The starting design is an antibody Fv modelled against the flagellar brake protein from Oceanospirillaceae, where it straddles a helix and a neighbouring strand and loop.

Target: MHEMEASSEMLLESHFIWHEIRVGDLITLEANLEDDGLLLLSHDRPYQVLAKLDLAPGNQVFVVQSDITGDLVYVHPFLVASYDNSPDPSPVM

Starting Fv: VH: QVQLQESGPGLVKPSETLSLTCTVSGFSVSDNQWHWVRQAPGKGLEWLGVIGPESPTRYNTPFTSRLTISVDTSKNQFSLKLSSVTAADTAVYYCARSRSKSFDHWGQGTLVTVSS VL: EIVLTQSPDFQSVTPKEKVTITCRASQSVRKNLHWYQQKPDQSPKLLIKHASTLLSGIPSRFSGSGSGTDFTLTINSLEAEDAATYYCQQSYRFNSTFGQGTKLEIK

Modelled complex:
């Protein structure tokens, strides 16, 4: 089934993204994230990853801060549309 | 800066295994995602696959049965093995680093010719 | 698989002129489209990431635009050293793919 194949590919993409995205990186979302009709995160701007939490098997989340409410919001890797890694760490001195 | 250098035999016989190594300096091979990309003479770029230290290895679909990418953290290297080669595998092979899935550092490339 | 089709395949251009190269994706890649320059006998060089973000050290005459399926690389005032082959690359889904390339030569 197309749905099963897409889900499997989404899981593999999510796993790759989970390992490549680090704290401090910028992420953008596939869609707006809302709670009870309240906009928390907008798909048209980037958010900085403040933490990575491994809450349970299959429940890995990035933590960002809503620019609208100020609340910390969990973002599952499959919601990430694109990301921009932070600059490389300190150059050779 | 991150620097990448491909090495390996420039001539491989048909049906044998093409084996290349990319030596990384400036950064740990364990901290990044590493790719192989090739370019047949006069042709465009073809992505072969990616390896990261903890993420799943991914191979471009036509190569899944013939391609192995591996990492040697003690030597700060990653490697490519392509089995059962034919003349169609003649190409310049590049190793590359990705950030945000774009290739911001490339090796200089090494030509591998498949010929009897 | 997401196929990228560049246009034109080849263009002979006069210095100082504006050059436009296009890349069309077979399905939306959002802004996950990157541009590379490859000069003869050299490795590719990343110019633009995420459709429009210019890499540090790349001359400001280069710019990128687009989202979804249609993307453009623009060289506002061509210099002689810009003679090269240009590739687009999508990173939205594995397998990552490249366009077939656009070769620019100086008249």
């Amino acid at each position: 089934m197309h749905e099963m194949e897409a889900s499997s590919e989404m899981l593999l993409e999510s796993h790759f993204i989970w390992h490549e995205i680090r704290v401090g990186d910028l992420i953008t979302l596939e869609a707006n994230l809302e709670d009870d009709g309240l906009l928390l995160l907008s798909h048209d701007r980037p958010y900085q990853v403040l933490a990575k939490l491994d809450l349970a098997p299959g429940n890995q989340v990035f933590v960002v801060q809503s620019d609208i409410t100020g609340d910390l919001v969990y973002v599952h890797p499959f919601l990430v549309a694109s990301y921009d890694n932070s600059p490389d760490p300190s150059p050779v001195m | 800066q991150v620097q990448l250098q491909e090495s390996g035999p420039g001539l491989v016989k048909p049906s044998e295994t093409l084996s290349l190594t990319c030596t990384v300096s400036g950064f740990s091979v364990s901290d990044n995602q590493w790719h192989w990309v090739r370019q047949a003479p006069g042709k465009g770029l073809e992505w072969l696959g990616v390896i990261g230290p903890e993420s799943p290895t991914r191979y471009n679909t036509p190569f899944t049965s013939r391609l192995t990418i591996s990492v040697d953290t003690s030597k700060n290297q990653f490697s490519l093995k392509l089995s059962s080669v034919t003349a169609a595998d003649t190409a310049v092979y590049y190793c590359a680093r990705s950030r945000s899935k774009s290739f911001d550092h490339w090796g200089q490339g090494t030509l591998v010719t498949v010929s009897s | 698989e997401i196929v990228l089709t560049q246009s034109p395949d080849f263009q002979s251009v006069t210095p100082k002129e504006k050059v436009t190269i296009t890349c069309r994706a077979s399905q939306s890649v959002r802004k996950n489209l990157h541009w590379y320059q490859q000069k003869p006998d050299q490795s590719p060089k990343l110019l633009i990431k995420h459709a429009s973000t210019l890499l540090s050290g790349i001359p400001s005459r280069f710019s990128g635009s687009g989202s979804g399926t249609d993307f453009t690389l623009t060289i506002n005032s061509l210099e002689a050293e810009d003679a090269a082959t240009y590739y687009c690359q999508q990173s939205y889904r594995f397998n990552s793919t490249f366009g077939q390339g656009t070769k620019l030569e100086i008249k």

Numbering is sequential along each chain, and binder residues are marked heavy or light. Heavy CDR2 lies along the target helix around Phe16 and His19, with heavy Gln33 against Phe16 and Glu20. Heavy CDR3 follows the target from Tyr83 to Asp88, which pairs with both heavy Arg97 and Arg99. Light Arg30 and Tyr92 hold target Glu30, while light Phe94 rests on target Glu13 and Phe16. Every structure and outcome here reflects a prediction model's reading of the interface, not a laboratory measurement.

Combining heavy Q33V, R99G and K101F is strongly disfavored by the calculation. Heavy Arg99 gives up its salt bridge to target Asp88 and its hydrogen bonds to Asn85 and Ser86, and heavy Lys101 its bridge to target Glu13. The variant cannot be placed reliably, plausibly because the acidic surface needs those charges.

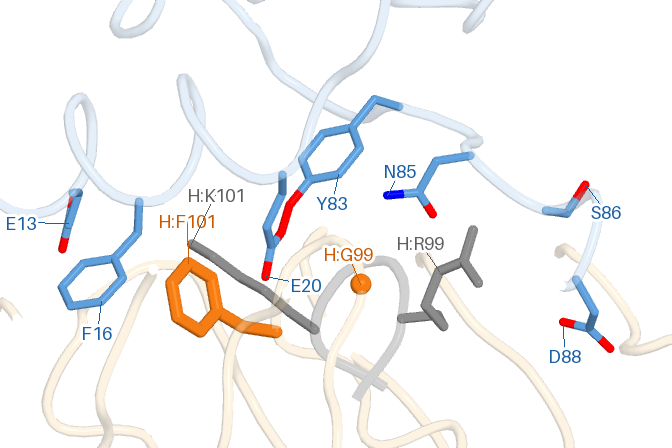
Heavy K101F and R99G near target Glu13, Phe16, Asn85 and Asp88, with old side chains gray, new ones orange and target residues blue. Dashes in these pictures mark polar contacts in a single prediction; the text follows the consensus of the predictions, so the two can differ.

Heavy R58N with light R30F and Y92F is predicted to diminish binding. Both phenylalanines lie against target Glu30 and Ala81, but neither can supply the former polar bonds to Glu30, probably a poor trade beside a carboxylate. Heavy Asn58 also loses the arginine's contact with target Leu12.

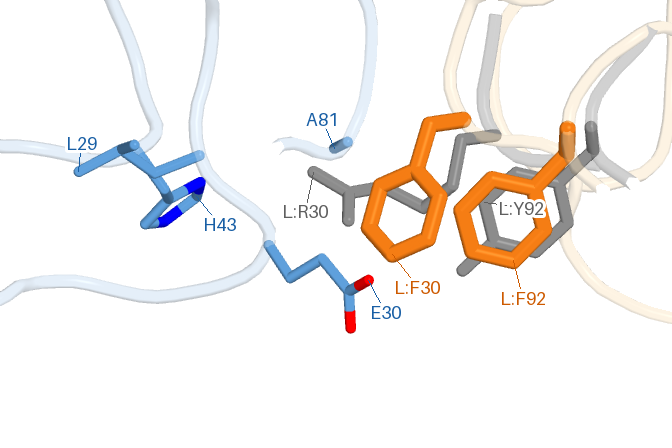
Light R30F and Y92F beside target Leu29, Glu30 and Ala81.

With heavy D31W, E54N and R99K, predicted binding falls sharply. The original residues hydrogen-bond to target Arg22, His19 and Asn85, respectively, and the variant has no dependable pose. Lysine keeps the charge but may not reproduce arginine's spread of hydrogen bonds, though either companion substitution could be responsible.

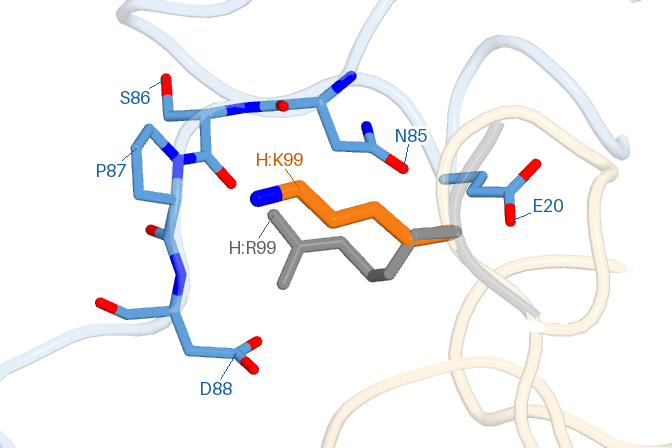
Heavy R99K, laid onto the baseline pose, near target Asn85, Ser86 and Asp88.

Heavy F27L and N32M plus light Y92I are also strongly disfavored. Aromatic rings leave both target Asp88, where heavy Phe27 sits, and Glu30, to which isoleucine cannot hydrogen-bond as light Tyr92 does. Heavy Asn32 only grazes target Arg22 to begin with. The new complex is too uncertain to interpret.

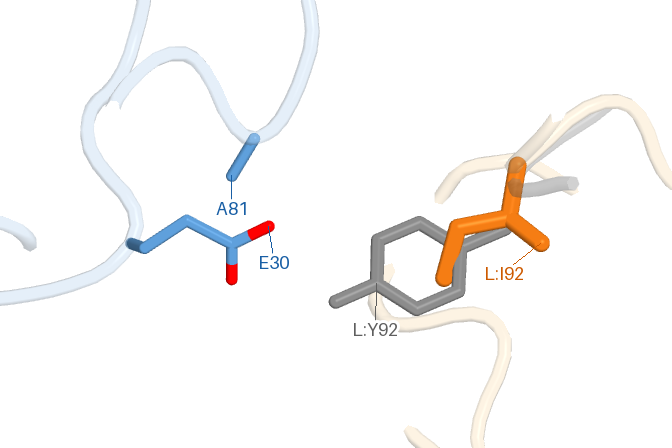
Light Y92I, laid onto the baseline pose, beside target Glu30 and Ala81.

Heavy E54G alone leaves predicted binding about the same. The glutamate's packing and hydrogen bond with target His19 give way to a bond from the glycine backbone, and heavy Arg58 picks up target Glu13. The glutamate side chain appears dispensable, but the substitution is not kept.

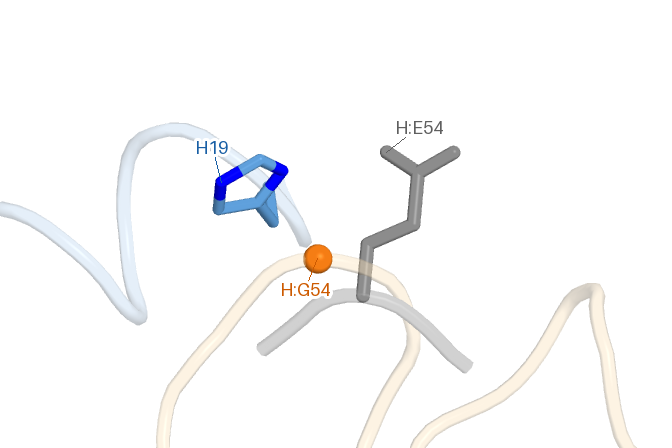
Heavy E54G next to target His19.

The calculation strongly disfavors heavy F27Y, R97Q and K101S together. Heavy Arg97 and Lys101 form salt bridges to target Asp88 and Glu13, which neutral replacements cannot do, and no convincing pose emerges. Lost positive charge is again a suspect, although the ring against Asp88 changes too.

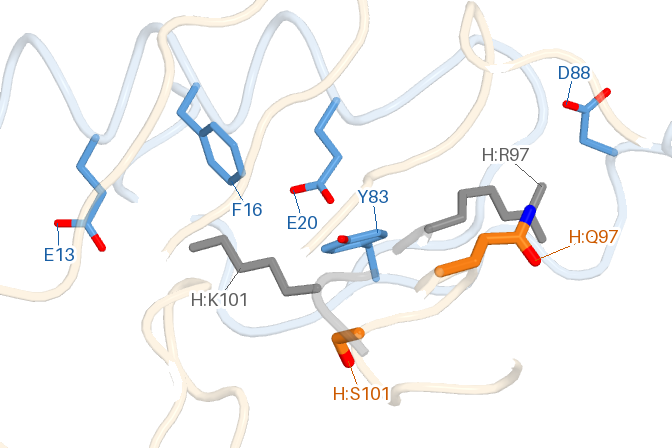
Heavy K101S and R97Q with target Glu13, Phe16, Tyr83 and Asp88.

Heavy Q33S is predicted to boost binding. Where glutamine simply leans on target Phe16 and Glu20, serine hydrogen-bonds to Glu20. Heavy Pro53 now meets target His19 and Glu20, and heavy Pro56 trades target His15 for Phe16. A small polar residue seems to let the loops settle better against the helix. This variant becomes the baseline.

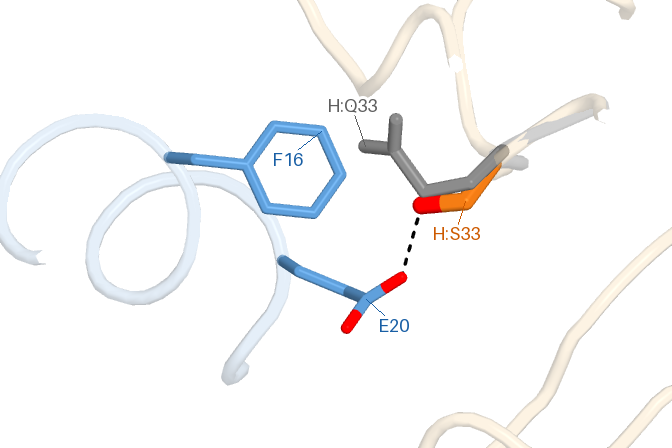
Heavy Q33S against target Phe16 and Glu20.

Adding heavy V29I with light R30G and Y92D is disfavored. Both light positions let go of target Glu30, losing a salt bridge and a hydrogen bond, and the aspartate may also repel that glutamate. Heavy position 29 makes no lasting target contact in either form.

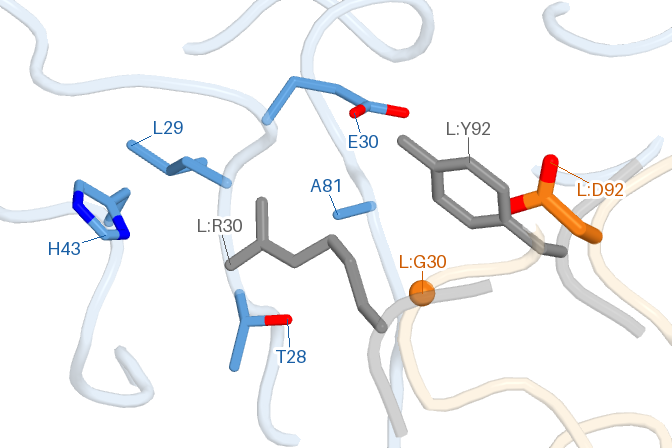
Light R30G and Y92D near target Leu29, Glu30 and Ala81.

Heavy D104P with light F94T and N95H is favored by the calculation. In the baseline light Phe94 touches only target Glu13, whereas threonine fits against Glu13, Phe16 and Ile17. Light His95 brushes target Glu9, and heavy Pro104 stays off the target. Light Arg93 gains a hydrogen bond to the backbone of target Phe78, while heavy Arg58 and Lys101 lose their bridges to Glu13. The compact threonine may suit the helix better, though this variant cannot apportion credit. All three substitutions carry forward.

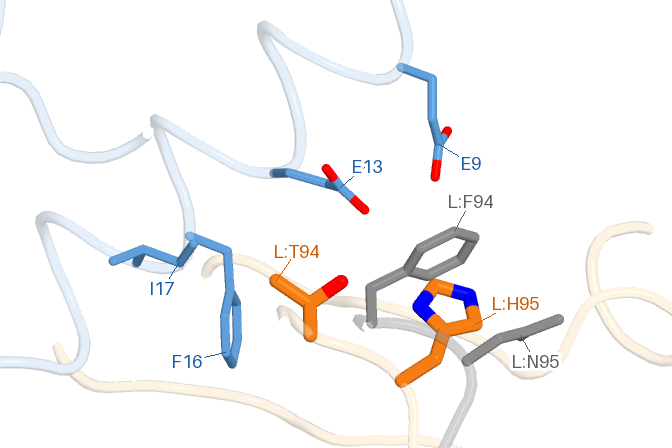
Light F94T and N95H along target Glu9, Glu13, Phe16 and Ile17.

On this baseline, heavy G52M, R97Y and K101H are predicted to diminish binding greatly. Methionine adds packing on target Phe16, His19 and Glu20, but heavy Pro53 loses its place there. Tyrosine abandons the salt bridge to target Asp88, and histidine replaces the lysine's current bridge to Glu20 with a hydrogen bond and packing. Extra bulk apparently does not repay the lost charge pairs.

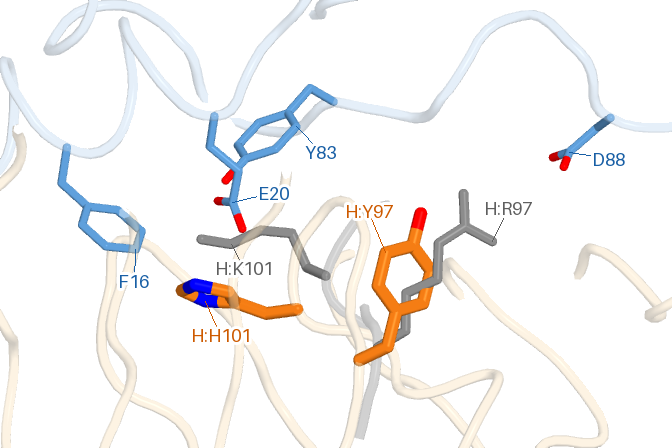
Heavy K101H and R97Y among target Phe16, Glu20, Tyr83 and Asp88.

Light R30G by itself is neutral in the calculation. By now the arginine merely rests on target Ala81, with no bridge to Glu30, which may be why removing it costs so little. The baseline stands.

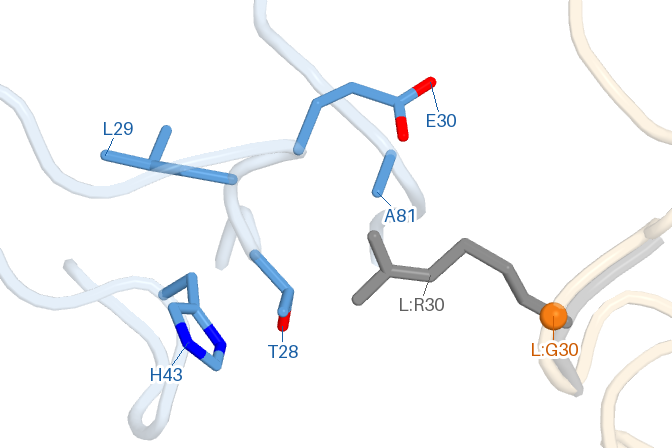
Light R30G with target Glu30 and Ala81 nearby.

Light L55Q likewise makes no appreciable difference to predicted binding and is not retained. Neither side chain engages the target steadily, and the loss of packing between heavy Ser100 and target Asp84 appears tolerable.

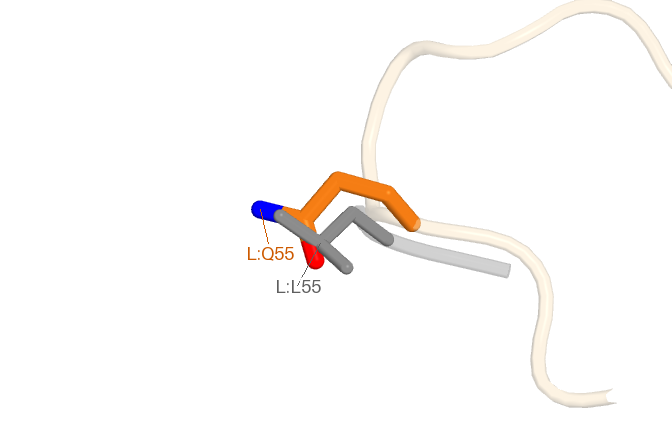
Light L55Q, with no target residue close enough to draw.

Heavy S55G is disfavored by the calculation. Neither residue has a stable target contact here, so the contacts do not explain the result. Glycine might loosen the CDR2 loop, but that is conjecture.

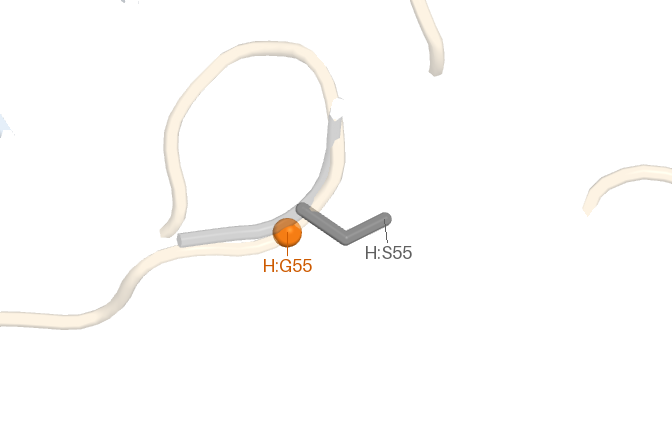
Heavy S55G, with no target residue within drawing range.

Heavy P56L with light R30G and H50A is predicted to boost binding. Leucine keeps the proline's contacts with target Phe16 and His19 and extends to His15. The light substitutions shed packing on target Ala81 and glancing contacts with Tyr83 and Asp84. Since light R30G is neutral alone, broader hydrophobic coverage of the helix is an attractive explanation, though light H50A may contribute. All three enter the baseline.

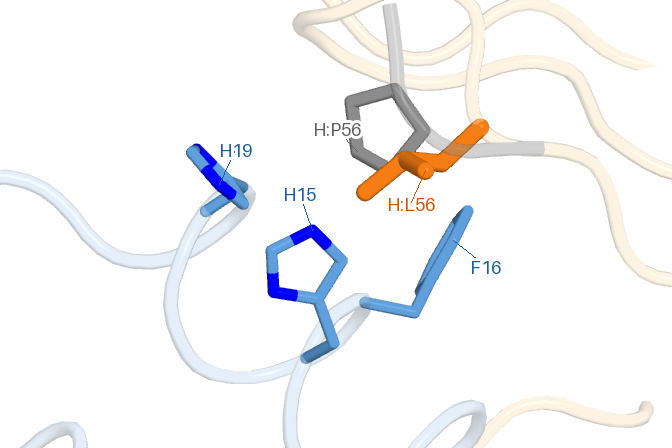
Heavy P56L against target His15, Phe16 and His19.

A large drop in predicted binding follows heavy N32Q and E54L with light T94K. Lysine reaches target Glu9 for a salt bridge but forfeits the threonine's packing on Glu13, Phe16 and Ile17. Heavy Gln32 loses the asparagine's hydrogen bond to target Arg22, while heavy Leu54 still touches His19. The new charge pair seems poor compensation for that lost fit.

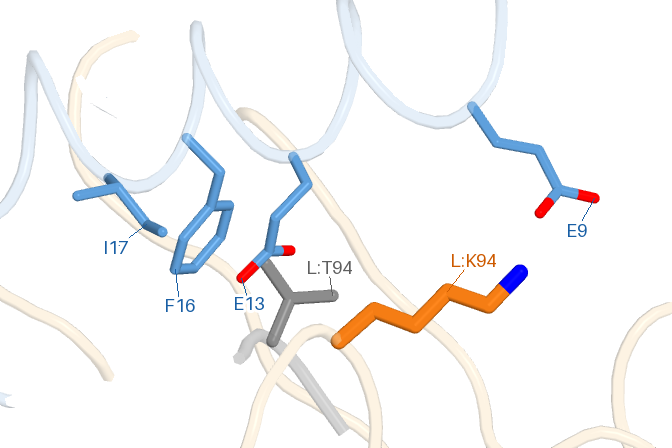
Light T94K near target Glu9, Glu13, Phe16 and Ile17.

Heavy S33I with the light reversions A50H and T94F is heavily disfavored. Isoleucine contacts target Phe16 and Glu20 but cannot make the serine's hydrogen bond. Light Phe94 lacks the threonine's contact with target Ile17, and light His50 just skims Tyr83. Either larger residue against the helix could account for the decline.

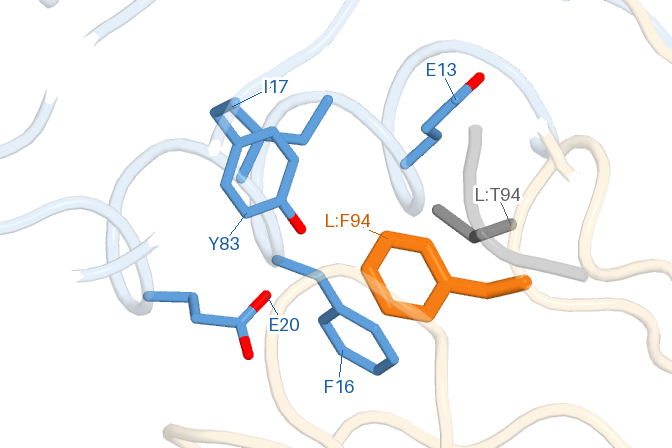
Light T94F beside target Glu13, Phe16 and Ile17.

Heavy V50L, S100Y and K101Y are predicted to diminish binding severely. Leucine stays on target Phe16, and the tyrosines make extensive contacts around Glu20 and Tyr83. However, the pose shifts, heavy Ser100's hydrogen bond to target Asp84 disappears, and heavy Phe27 and Pro53 leave target Asp88 and Glu20. The rings may be too large for the original seating.

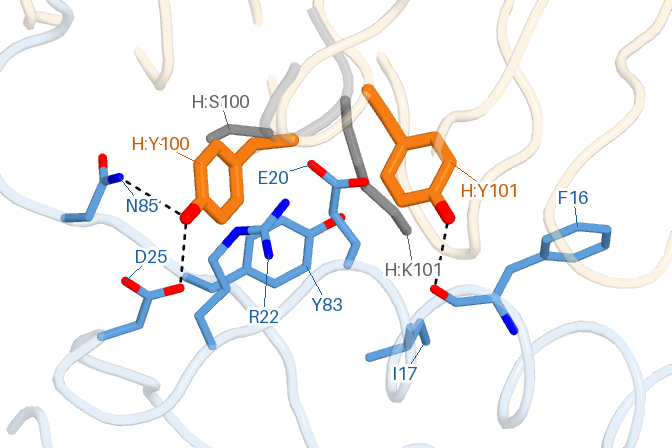
Heavy S100Y and K101Y near target Glu20, Asp25, Tyr83 and Asn85, with the old binder laid onto the new pose.

Light T94F on its own is strongly disfavored by the calculation. The ring keeps target Phe16 and Ile17 and reaches Glu20 and Tyr83, but leaves Glu13. Elsewhere, heavy Pro53 loses target Glu20, heavy Leu56 loses His19, and light Tyr92 loses its hydrogen bond to Glu30. Bulk here appears to unsettle both chains, which supports a role for the threonine in the earlier gain.

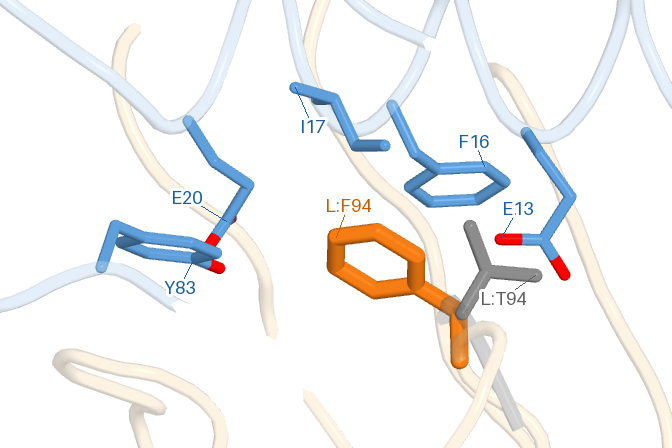
Light T94F among target Phe16, Ile17, Glu20 and Tyr83.

The best design overall carries heavy Q33S, P56L and D104P with light R30G, H50A, F94T and N95H. It is predicted to bind far better than the start, with a confidently modelled interface.

Final Fv: VH: QVQLQESGPGLVKPSETLSLTCTVSGFSVSDNSWHWVRQAPGKGLEWLGVIGPESLTRYNTPFTSRLTISVDTSKNQFSLKLSSVTAADTAVYYCARSRSKSFPHWGQGTLVTVSS VL: EIVLTQSPDFQSVTPKEKVTITCRASQSVGKNLHWYQQKPDQSPKLLIKAASTLLSGIPSRFSGSGSGTDFTLTINSLEAEDAATYYCQQSYRTHSTFGQGTKLEIK

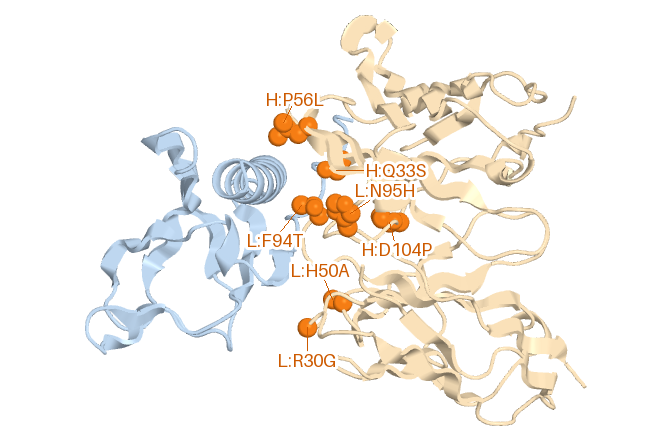
The whole final complex, with the target pale blue, the binder pale orange and side chains that differ from the start as orange spheres.

Along the target helix, the predictions favor a close fit from modestly sized residues. The clearest cases, each tested alone, are serine at heavy 33, hydrogen-bonding to target Glu20, and threonine at light 94, against target Glu13, Phe16 and Ile17. Hydrophobic heavy Val50, Pro53 and Leu56 complete that face. On evidence from combined substitutions, the target's acidic loops prefer charged or polar partners: heavy Arg97 and Arg99 for Asp88, and light Tyr92, joined by light Arg93, for Glu30. Small polar heavy Ser100 and long, basic heavy Lys101 cover target Tyr83 to Asn85, whereas light 30 and 50 can be trimmed in the improved design.

The predictions argue against phenylalanine at light 94 and glycine at heavy 55 and, less directly, against aromatic rings at heavy 100 and 101, hydrophobic residues at heavy 33, and stripping positive charge from heavy CDR3. Added contacts at one position tend not to help when they displace those around it.